# Substitutions in a nanobody designed against a DUF7352 domain

The target is a DUF7352 domain-containing protein from *Rhodococcus ruber*.

Target sequence: MTRRVLRCTIAIDDYNTVTLPDDAKIVHTAPCRIQPNERIDIWYETSSPTQRLWTRIHVEGTGHPIAESTTHIGTVVCPNGLVWHLYLDNDPEESR

Starting nanobody, numbered sequentially along the chain: EVQLVESGGGLVQAGGSLRLSCVASGIDLEYYSLAWYRQPPGNERDWVATIEQDITFYADSVKGRFTVSRDNAKNTLYLQMNSLEPEDTATYYCWDEDTDIWGQGTLVTVSS

Backbone model:
């Protein structure tokens, strides 16, 4: 199957639930091009974009506690000077 | 090949409503993010709304009046515009951030 990079966006909030392919590999995170102080873009590789799981992404400020069973996927510096650390829950749920 | 085709524009009185459509081909809207932009006469394009999966984002100037939605079966993005004001007069575009593809636009004119 053809591998490709796709993108999703999340709000800067304590955490977000999004669907990601079950084979998704996060490759980059950055402030959103449209609302760079309110949203974070996440790029991921997948070859199976339709087999999706509900996935939680935690958005934490520096010094805040990190939830157990999560993996760091990126840190972004927004134009307003705030820094956000993104963590992916290791135990996603099947979607659809 | 990604193509985006907007429709639904027209002339409407202030306080009125219109629904714009953007039919996409070459991408699957369920897994891609599209945005609505608008270009008022003599001005640059301004962001209006984005839908990501089921999460919506709006520019402050349109919150509470405009609603973005999609129909995945028709691969179509919608913009419901209510309580229209003359300042909403613009050519409205849908845009795919990932491929940087724009539609051709649909003109909305709001008369006072």
């Amino acid at each position: 199957m053809t591998r490709r990079v796709l993108r999703c966006t999340i709000a800067i909030d304590d955490y977000n639930t999004v669907t990601l392919p079950d084979d998704a590999k996060i490759v980059h995170t950055a402030p959103c091009r449209i609302q760079p102080n309110e949203r974070i873009d996440i790029w991921y590789e997948t070859s199976s974009p339709t087999q999706r799981l509900w996935t939680r992404i935690h958005v934490e400020g520096t010094g805040h506690p990190i939830a157990e069973s999560t993996t760091h996927i990126g840190t972004v510096v927004c134009p307003n000077g705030l820094v956000w650390h993104l963590y992916l829950d290791n135990d996603p749920e099947e979607s659809r | 090949e990604v193509q985006l085709v907007e429709s639904g524009g027209g002339l409407v009185q202030a306080g009125g409503s219109l629904r714009l459509s953007c039919v996409a081909s070459g991408i699957d809207l369920e897994y891609y993010s599209l945005a609505w932009y608008r270009q008022p006469p003599g001005n640059e394009r301004d962001w209006v709304a984005t839908i990501e999966q089921d999460i919506t984002f709006y520019a402050d100037s349109v919150k509470g009046r405009f609603t973005v939605s999609r129909d995945n079966a028709k691969n179509t993005l919608y913009l419901q515009m209510n309580s229209l004001e003359p300042e909403d007069t613009a050519t409205y575009y849908c845009w795919d951030e990932d491929t940087d593809i724009w539609g051709q636009g649909t003109l909305v004119t709001v008369s006072s």

All structures and effects described here are computational predictions, and none has been measured in the laboratory.

## 1. Mutant E30D+T50M+E52N

On this prediction, E30D+T50M+E52N would make binding weaker. In the starting binder, Glu52 of CDR2 rests against the target's strand residues Cys8 and Thr9. Binder Thr50 only grazes target Ile34 and Arg39, and Glu30 of CDR1 has no stable partner. The mutant cannot be placed reliably, so its contacts are unknown. Shortening and neutralizing Glu52 may matter, as may the longer methionine.

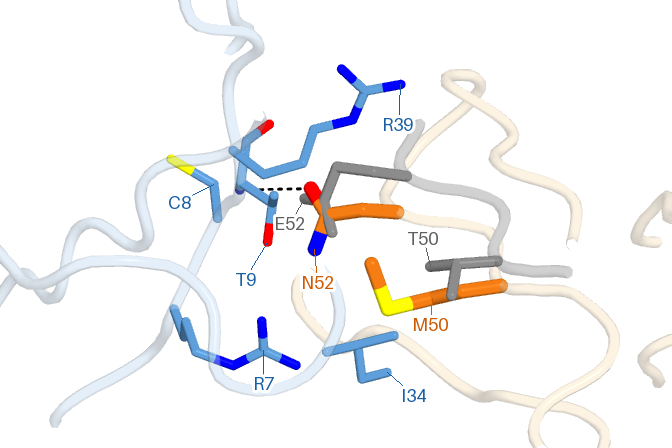
E52N and T50M near target Cys8, Thr9, Ile34 and Arg39, with old side chains gray, new ones orange and target residues blue. The close-ups each come from a single predicted structure, whose polar contacts are dashed; the text counts only contacts that most of the models share.

## 2. Mutant S33Y+T50S+E52L+Y58E

Introducing S33Y+T50S+E52L+Y58E is predicted to lower binding sharply. Binder Glu52 is again replaced, now by a nonpolar side chain. Binder Ser33, Thr50 and Tyr58 originally just brush the target, at Arg7, Ile34/Arg39 and Gln35 respectively. No dependable complex emerges. A tyrosine might crowd target Arg7, but its effect cannot be separated from the others.

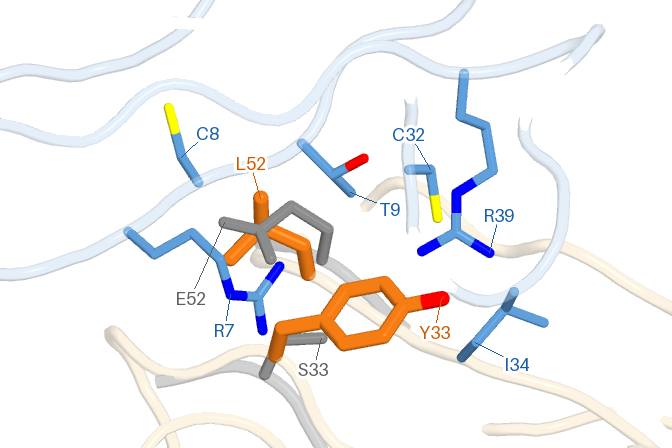
E52L and S33Y, overlaid on the earlier pose, near target Arg7, Cys8 and Thr9.

## 3. Mutant Y31V+D98A

With Y31V+D98A, the binder is expected to hold the target much less firmly. Binder Tyr31 of CDR1 lies against target Thr50 and Arg52, while Asp98 of CDR3 forms a salt bridge with target Arg7. Valine lacks the ring's reach and alanine has no charge. Either loss could explain why the mutant's placement is uncertain.

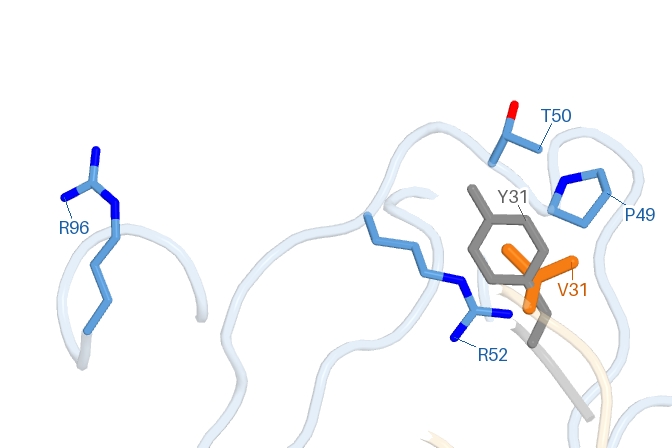
Y31V beside target Pro49, Thr50 and Arg52.

## 4. Mutant T50S+D54Y+T99N

The model suggests that T50S+D54Y+T99N would make binding stronger. Binder Asp54 has no lasting contact, whereas the new CDR2 tyrosine packs against target Trp54. Binder Ser50 skims target Ile34 and Arg39 as threonine did, and position 99 stays off the target. Elsewhere, binder Trp95 gains target Ile34 and binder Phe57 loses target Thr9. Aromatic packing is a plausible, though unisolated, source of the gain. All three substitutions are carried forward.

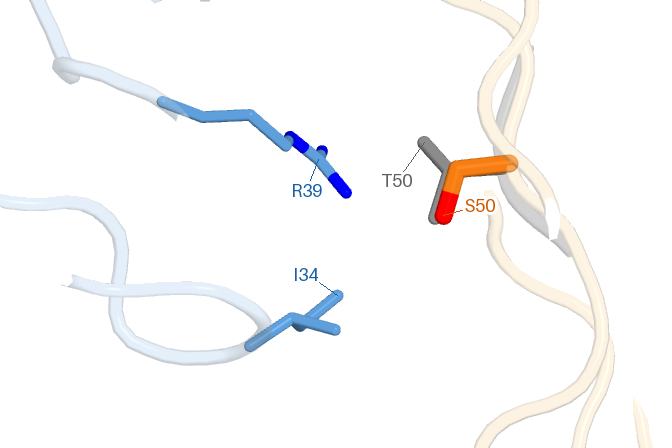
T50S beside target Ile34 and Arg39.

## 5. Mutant F57N+D98S

Introducing F57N+D98S is expected to reduce binding greatly relative to mutant 4, the best design so far. There, binder Phe57 covers target Ala11 and Arg39, and Asp98 pairs with target Arg7. Small neutral side chains can reproduce neither the broad nonpolar face nor the salt bridge, which may be why no trustworthy arrangement is found.

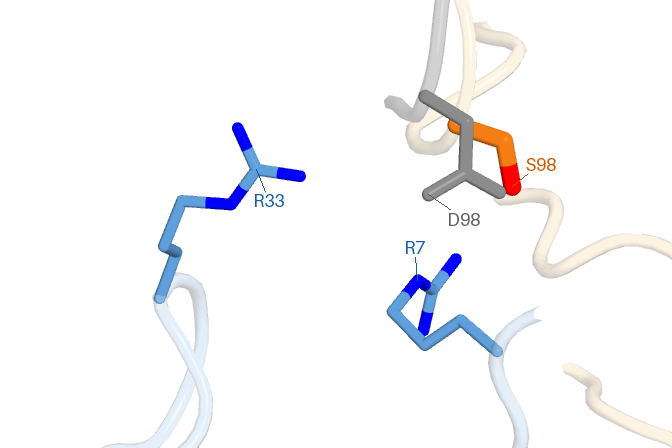
D98S, overlaid on the earlier pose, near target Arg7 and Arg33.

## 6. Mutant S33G+Y54H

With S33G+Y54H, the binder is predicted to hold the target more firmly. Binder His54 keeps tyrosine's packing against target Trp54 and adds a hydrogen bond to the backbone of target Thr17. Gly33, like serine, makes only glancing contact with target Arg7, and binder Tyr31 leaves target Pro49. A ring that both packs and hydrogen-bonds may suit these strands, although glycine could also contribute. This becomes the best design so far.

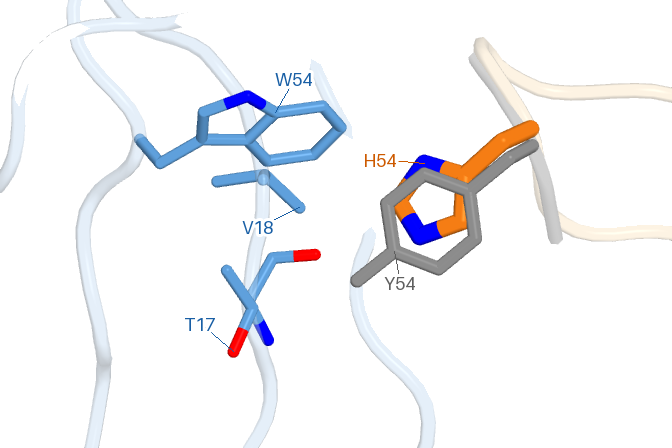
Y54H among target Thr17, Val18 and Trp54.

## 7. Mutant G33S+H54Y+Y58F

According to the prediction, G33S+H54Y+Y58F would weaken binding. The mutant amounts to mutant 4 with phenylalanine at binder position 58, where neither ring engages the target consistently. Binder Tyr54 packs against target Thr19 and Trp54, and Tyr31 regains target Pro49, but the histidine's bond to the Thr17 backbone is gone. The added packing apparently does not compensate, and mutant 6 is retained.

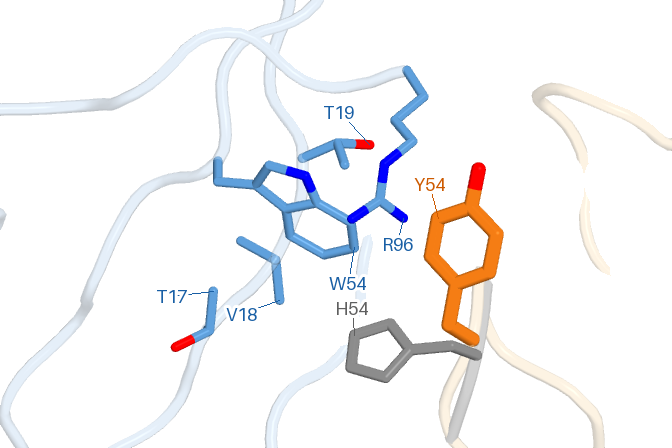
H54Y near target Thr17, Val18, Thr19 and Trp54.

## 8. Mutant I55N+F57Q+W95F

Introducing I55N+F57Q+W95F is computed to lower binding substantially. Binder Ile55 only grazes target Thr9, whereas Asn55 packs against Val18 and Thr19 and hydrogen-bonds to the latter. Binder Gln57 trades the ring's packing on target Thr9 and Arg39 for hydrogen bonds to the Thr9 backbone and Arg39, plus contact with Ile10. Phe95 still meets target Ile34.

The binder also shifts: Tyr31 moves from target Thr50 and Arg52 to Arg4 and Leu6, and Tyr32 loses Leu6. New hydrogen bonds need not help, perhaps because polar groups must shed water to form them.

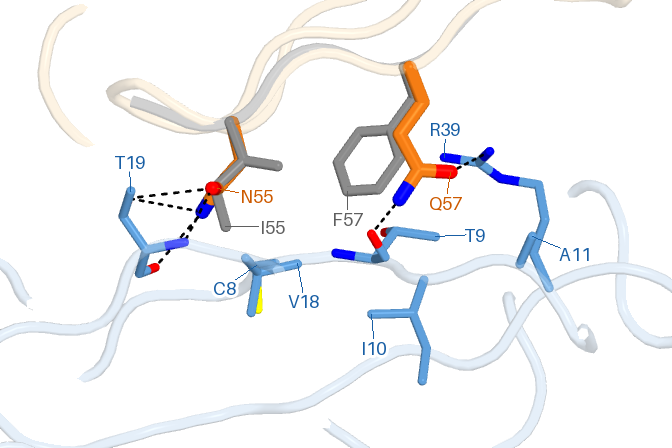
F57Q and I55N near target Thr9, Ile10, Thr19 and Arg39, with the old binder overlaid on the new pose.

## 9. Mutant Y31H+S50Y+F57Y

With Y31H+S50Y+F57Y, the binder is expected to grip the target far less firmly. Binder Tyr31, which lies against target Thr50 and Arg52, receives a smaller ring, and Phe57, on target Thr9 and Arg39, gains a hydroxyl. Binder position 50 grows considerably beside target Ile34 and Arg39. Crowding there is conceivable, but the modelled complex is too uncertain to show it.

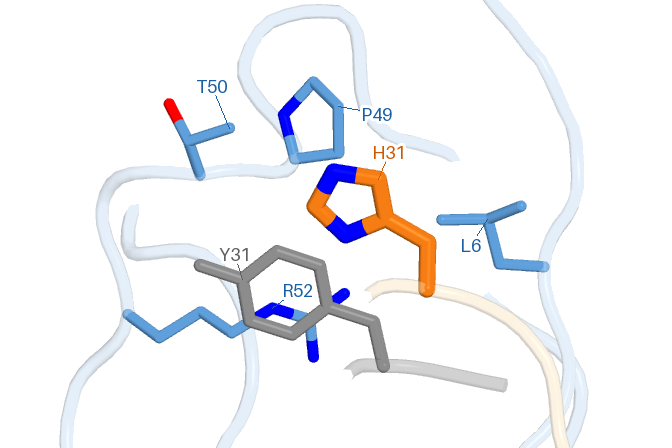
Y31H near target Leu6, Pro49, Thr50 and Arg52.

## 10. Mutant G33A+S50T+E52N+Q53G

On this prediction, G33A+S50T+E52N+Q53G would make binding much weaker. In the best design so far, binder Glu52 forms a salt bridge with target Arg7 and packs against Thr9, while Gln53 hydrogen-bonds to both the side chain and backbone of target Thr19. Binder positions 33 and 50 make only marginal contact. The mutant has no reliable placement, plausibly because CDR2 loses its charge at 52 and its side chain at 53 together.

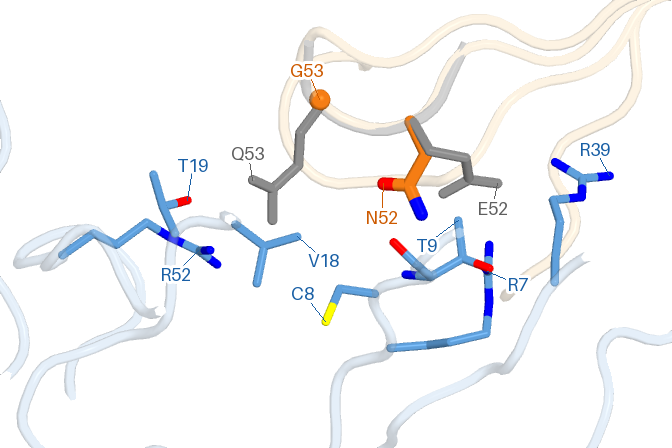
E52N and Q53G, overlaid on the earlier pose, near target Arg7, Thr9 and Thr19.

## 11. Mutant G33T+F57L

Introducing G33T+F57L is predicted to cut binding markedly, and the mutant's contacts cannot be assigned. Leucine keeps binder position 57 nonpolar but lacks the flat face that phenylalanine presents to target Thr9 and Arg39. Threonine adds a branched side chain at binder position 33, next to target Arg7. Shape may matter at either site.

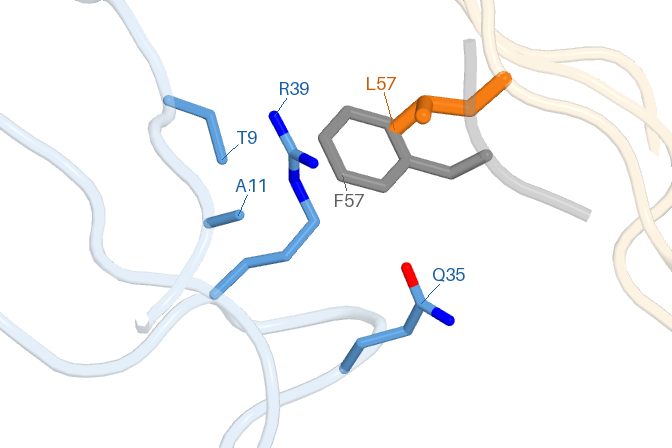
F57L near target Thr9, Ala11, Gln35 and Arg39.

## 12. Mutant G33S+A35V+H54Y+I55A

With G33S+A35V+H54Y+I55A, the binder is computed to hold the target more firmly. Binder Val35 of CDR1 packs against target Ile34, which alanine scarcely reaches. Binder Tyr54 gives up histidine's bond to Thr17, but packs against target Cys8, Val18 and Trp54 and hydrogen-bonds to the Thr9 backbone. Ala55 loses isoleucine's light contact with Thr9, and Ser33 still only brushes target Arg7.

Binder Tyr31 gains target Leu6 and Pro49 while leaving Arg52. Binder Glu52 gains Cys8 but loses its Arg7 salt bridge, and Gln53 loses its bond to the Thr19 backbone.

Since G33S and H54Y also occur in mutant 7, the context seems decisive. Only A35V+I55A separates this design from mutant 4; valine may fill space while alanine lets the tyrosine settle differently. This is now the best design so far.

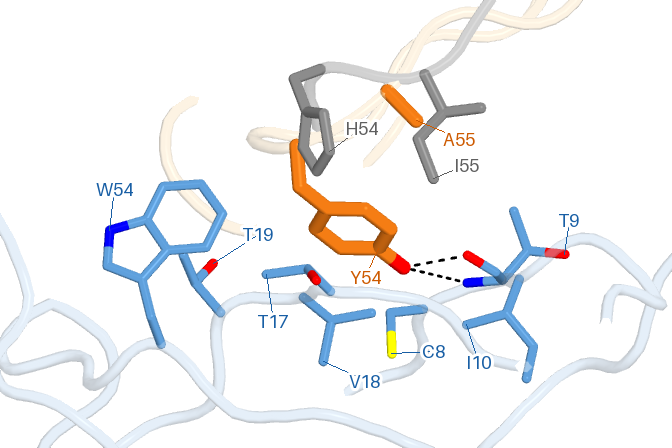
H54Y and I55A near target Cys8, Thr9, Val18 and Trp54.

## 13. Mutant L34M+Y54D

The model indicates that L34M+Y54D would make binding far weaker. Binder position 34 has no persistent contact with either side chain. Binder Asp54 packs against and hydrogen-bonds to target Thr19, abandoning tyrosine's contacts with Cys8, Thr9, Val18 and Trp54. Binder Ser33 gains a hydrogen bond to target Arg7, but Tyr31 loses Leu6, and Glu52 loses Cys8 and its bond to the Thr9 backbone. A small charged group probably fills the tyrosine's largely nonpolar site poorly.

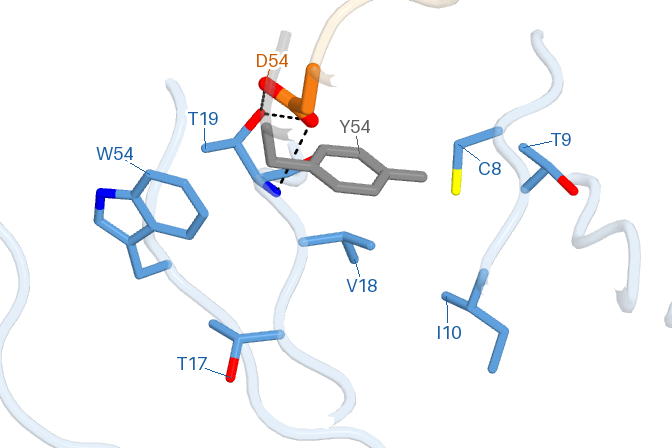
Y54D near target Cys8, Thr9, Val18, Thr19 and Trp54.

## 14. Mutant Y31L+E97W

Introducing Y31L+E97W is expected to lower binding steeply, leaving no credible arrangement of the complex. Binder Tyr31 spans target Leu6, Pro49 and Thr50, which leucine may be too short to do. Binder Glu97 of CDR3 forms salt bridges with target Arg7 and Arg33, despite lying near the like-charged target Asp41. Tryptophan would remove that repulsion, but also the salt bridges, while adding bulk.

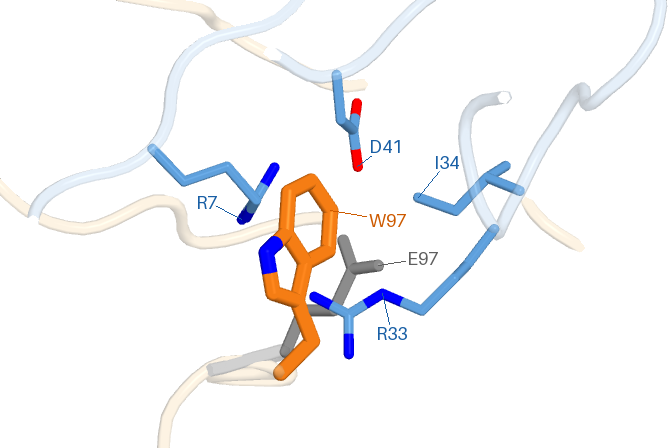
E97W, overlaid on the earlier pose, near target Arg7, Arg33, Ile34 and Asp41.

## 15. Mutant Q53G+Y54D

With Q53G+Y54D, the binder is predicted to hold the target much more loosely. Binder Gly53 loses glutamine's hydrogen bond to target Thr19 and its packing on target Arg52. Of the tyrosine's contacts, binder Asp54 retains just a trace of that with target Trp54. Binder Glu52 recovers its Arg7 salt bridge but loses Cys8 and the Thr9 backbone, and Tyr31 leaves Leu6. The resemblance to mutant 13 suggests that the shared Y54D is costly.

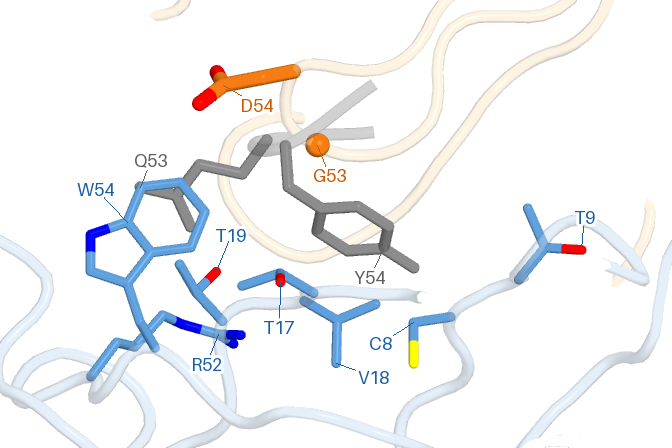
Y54D and Q53G near target Thr19, Arg52 and Trp54.

## 16. Mutant Y32I+D98T

By this calculation, Y32I+D98T would weaken binding greatly. Binder Tyr32 rests on target Leu6 and Asp98 bridges target Arg7 and Arg33, but neither replacement keeps a stable contact. Target Arg7 instead gains a hydrogen bond from binder Ser33 and a salt bridge from Glu52, which loses its bond to the Thr9 backbone. These new partners apparently cannot make up the loss.

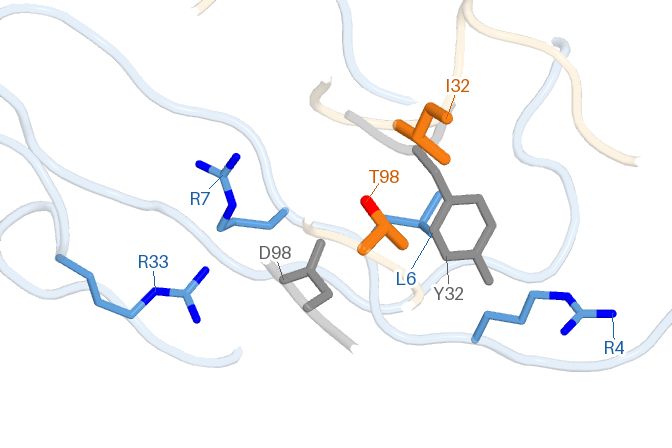
D98T and Y32I near target Leu6, Arg7 and Arg33.

## 17. Mutant E30S+Y32R+S33I+Y54W

Introducing E30S+Y32R+S33I+Y54W is predicted to lower binding heavily. Binder Ser30 loses a faint contact with target Thr50 and Arg32 loses tyrosine's packing on Leu6, although Ile33 now packs against target Arg7. Binder Trp54 leaves the tyrosine's site, hydrogen-bonding to target Thr19 and lying against target Arg52. Binder Glu52 stops packing on Thr9, and Gln53 loses its bond to Thr19. The larger ring may not fit, though the CDR1 substitutions could also be responsible.

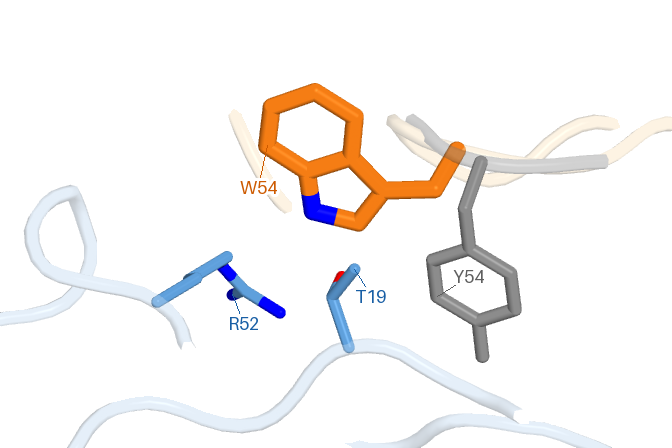
Y54W near target Thr19 and Arg52, with the old binder overlaid on the new pose.

## What the predictions favor against this target

The best design overall is mutant 12, which differs from the start by A35V+T50S+D54Y+I55A+T99N. Its interface is modelled with confidence, and its predicted binding is far stronger than that of the starting nanobody.

Final sequence: EVQLVESGGGLVQAGGSLRLSCVASGIDLEYYSLVWYRQPPGNERDWVASIEQYATFYADSVKGRFTVSRDNAKNTLYLQMNSLEPEDTATYYCWDEDNDIWGQGTLVTVSS

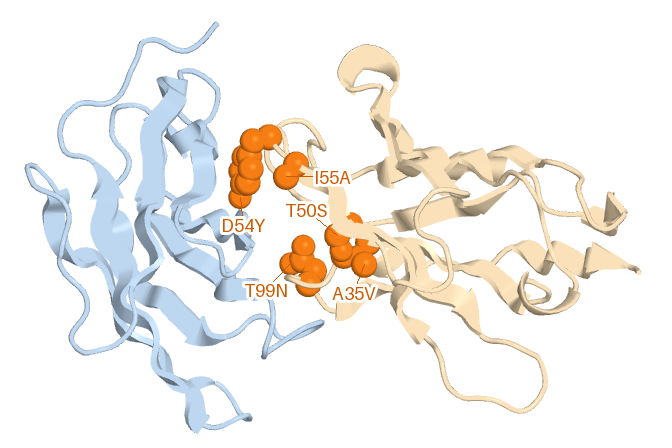
The final complex, with the target pale blue, the binder pale orange and side chains that differ from the start as orange spheres.

Because every mutant combines substitutions, preferences at single positions remain inferences. Along the target's strands, the predictions favor a medium-sized ring at binder position 54, against target Trp54. Histidine serves in one context, while tyrosine, accompanied by Val35 and Ala55, also reaches target Cys8, Val18 and the Thr9 backbone. Around it, they favor binder Glu52 on target Cys8 and Thr9, Gln53 hydrogen-bonded to Thr19, and Phe57 over Thr9 and Arg39.

Target Arg7 and Arg33 appear to call for acidic side chains at binder positions 97 and 98. Target Ile34 suits nonpolar partners, here binder Val35, Trp95 and framework Trp47. Binder Tyr31 and Tyr32 supply rings for target Leu6, with Tyr31 extending to target Pro49 and Thr50.

The predictions disfavor designs that neutralize binder Glu52, Glu97 or Asp98, replace the rings at 31, 32 or 57, put bulky side chains at 33 or 50, or place aspartate or tryptophan at 54. They also caution against trading established packing for new hydrogen bonds alone.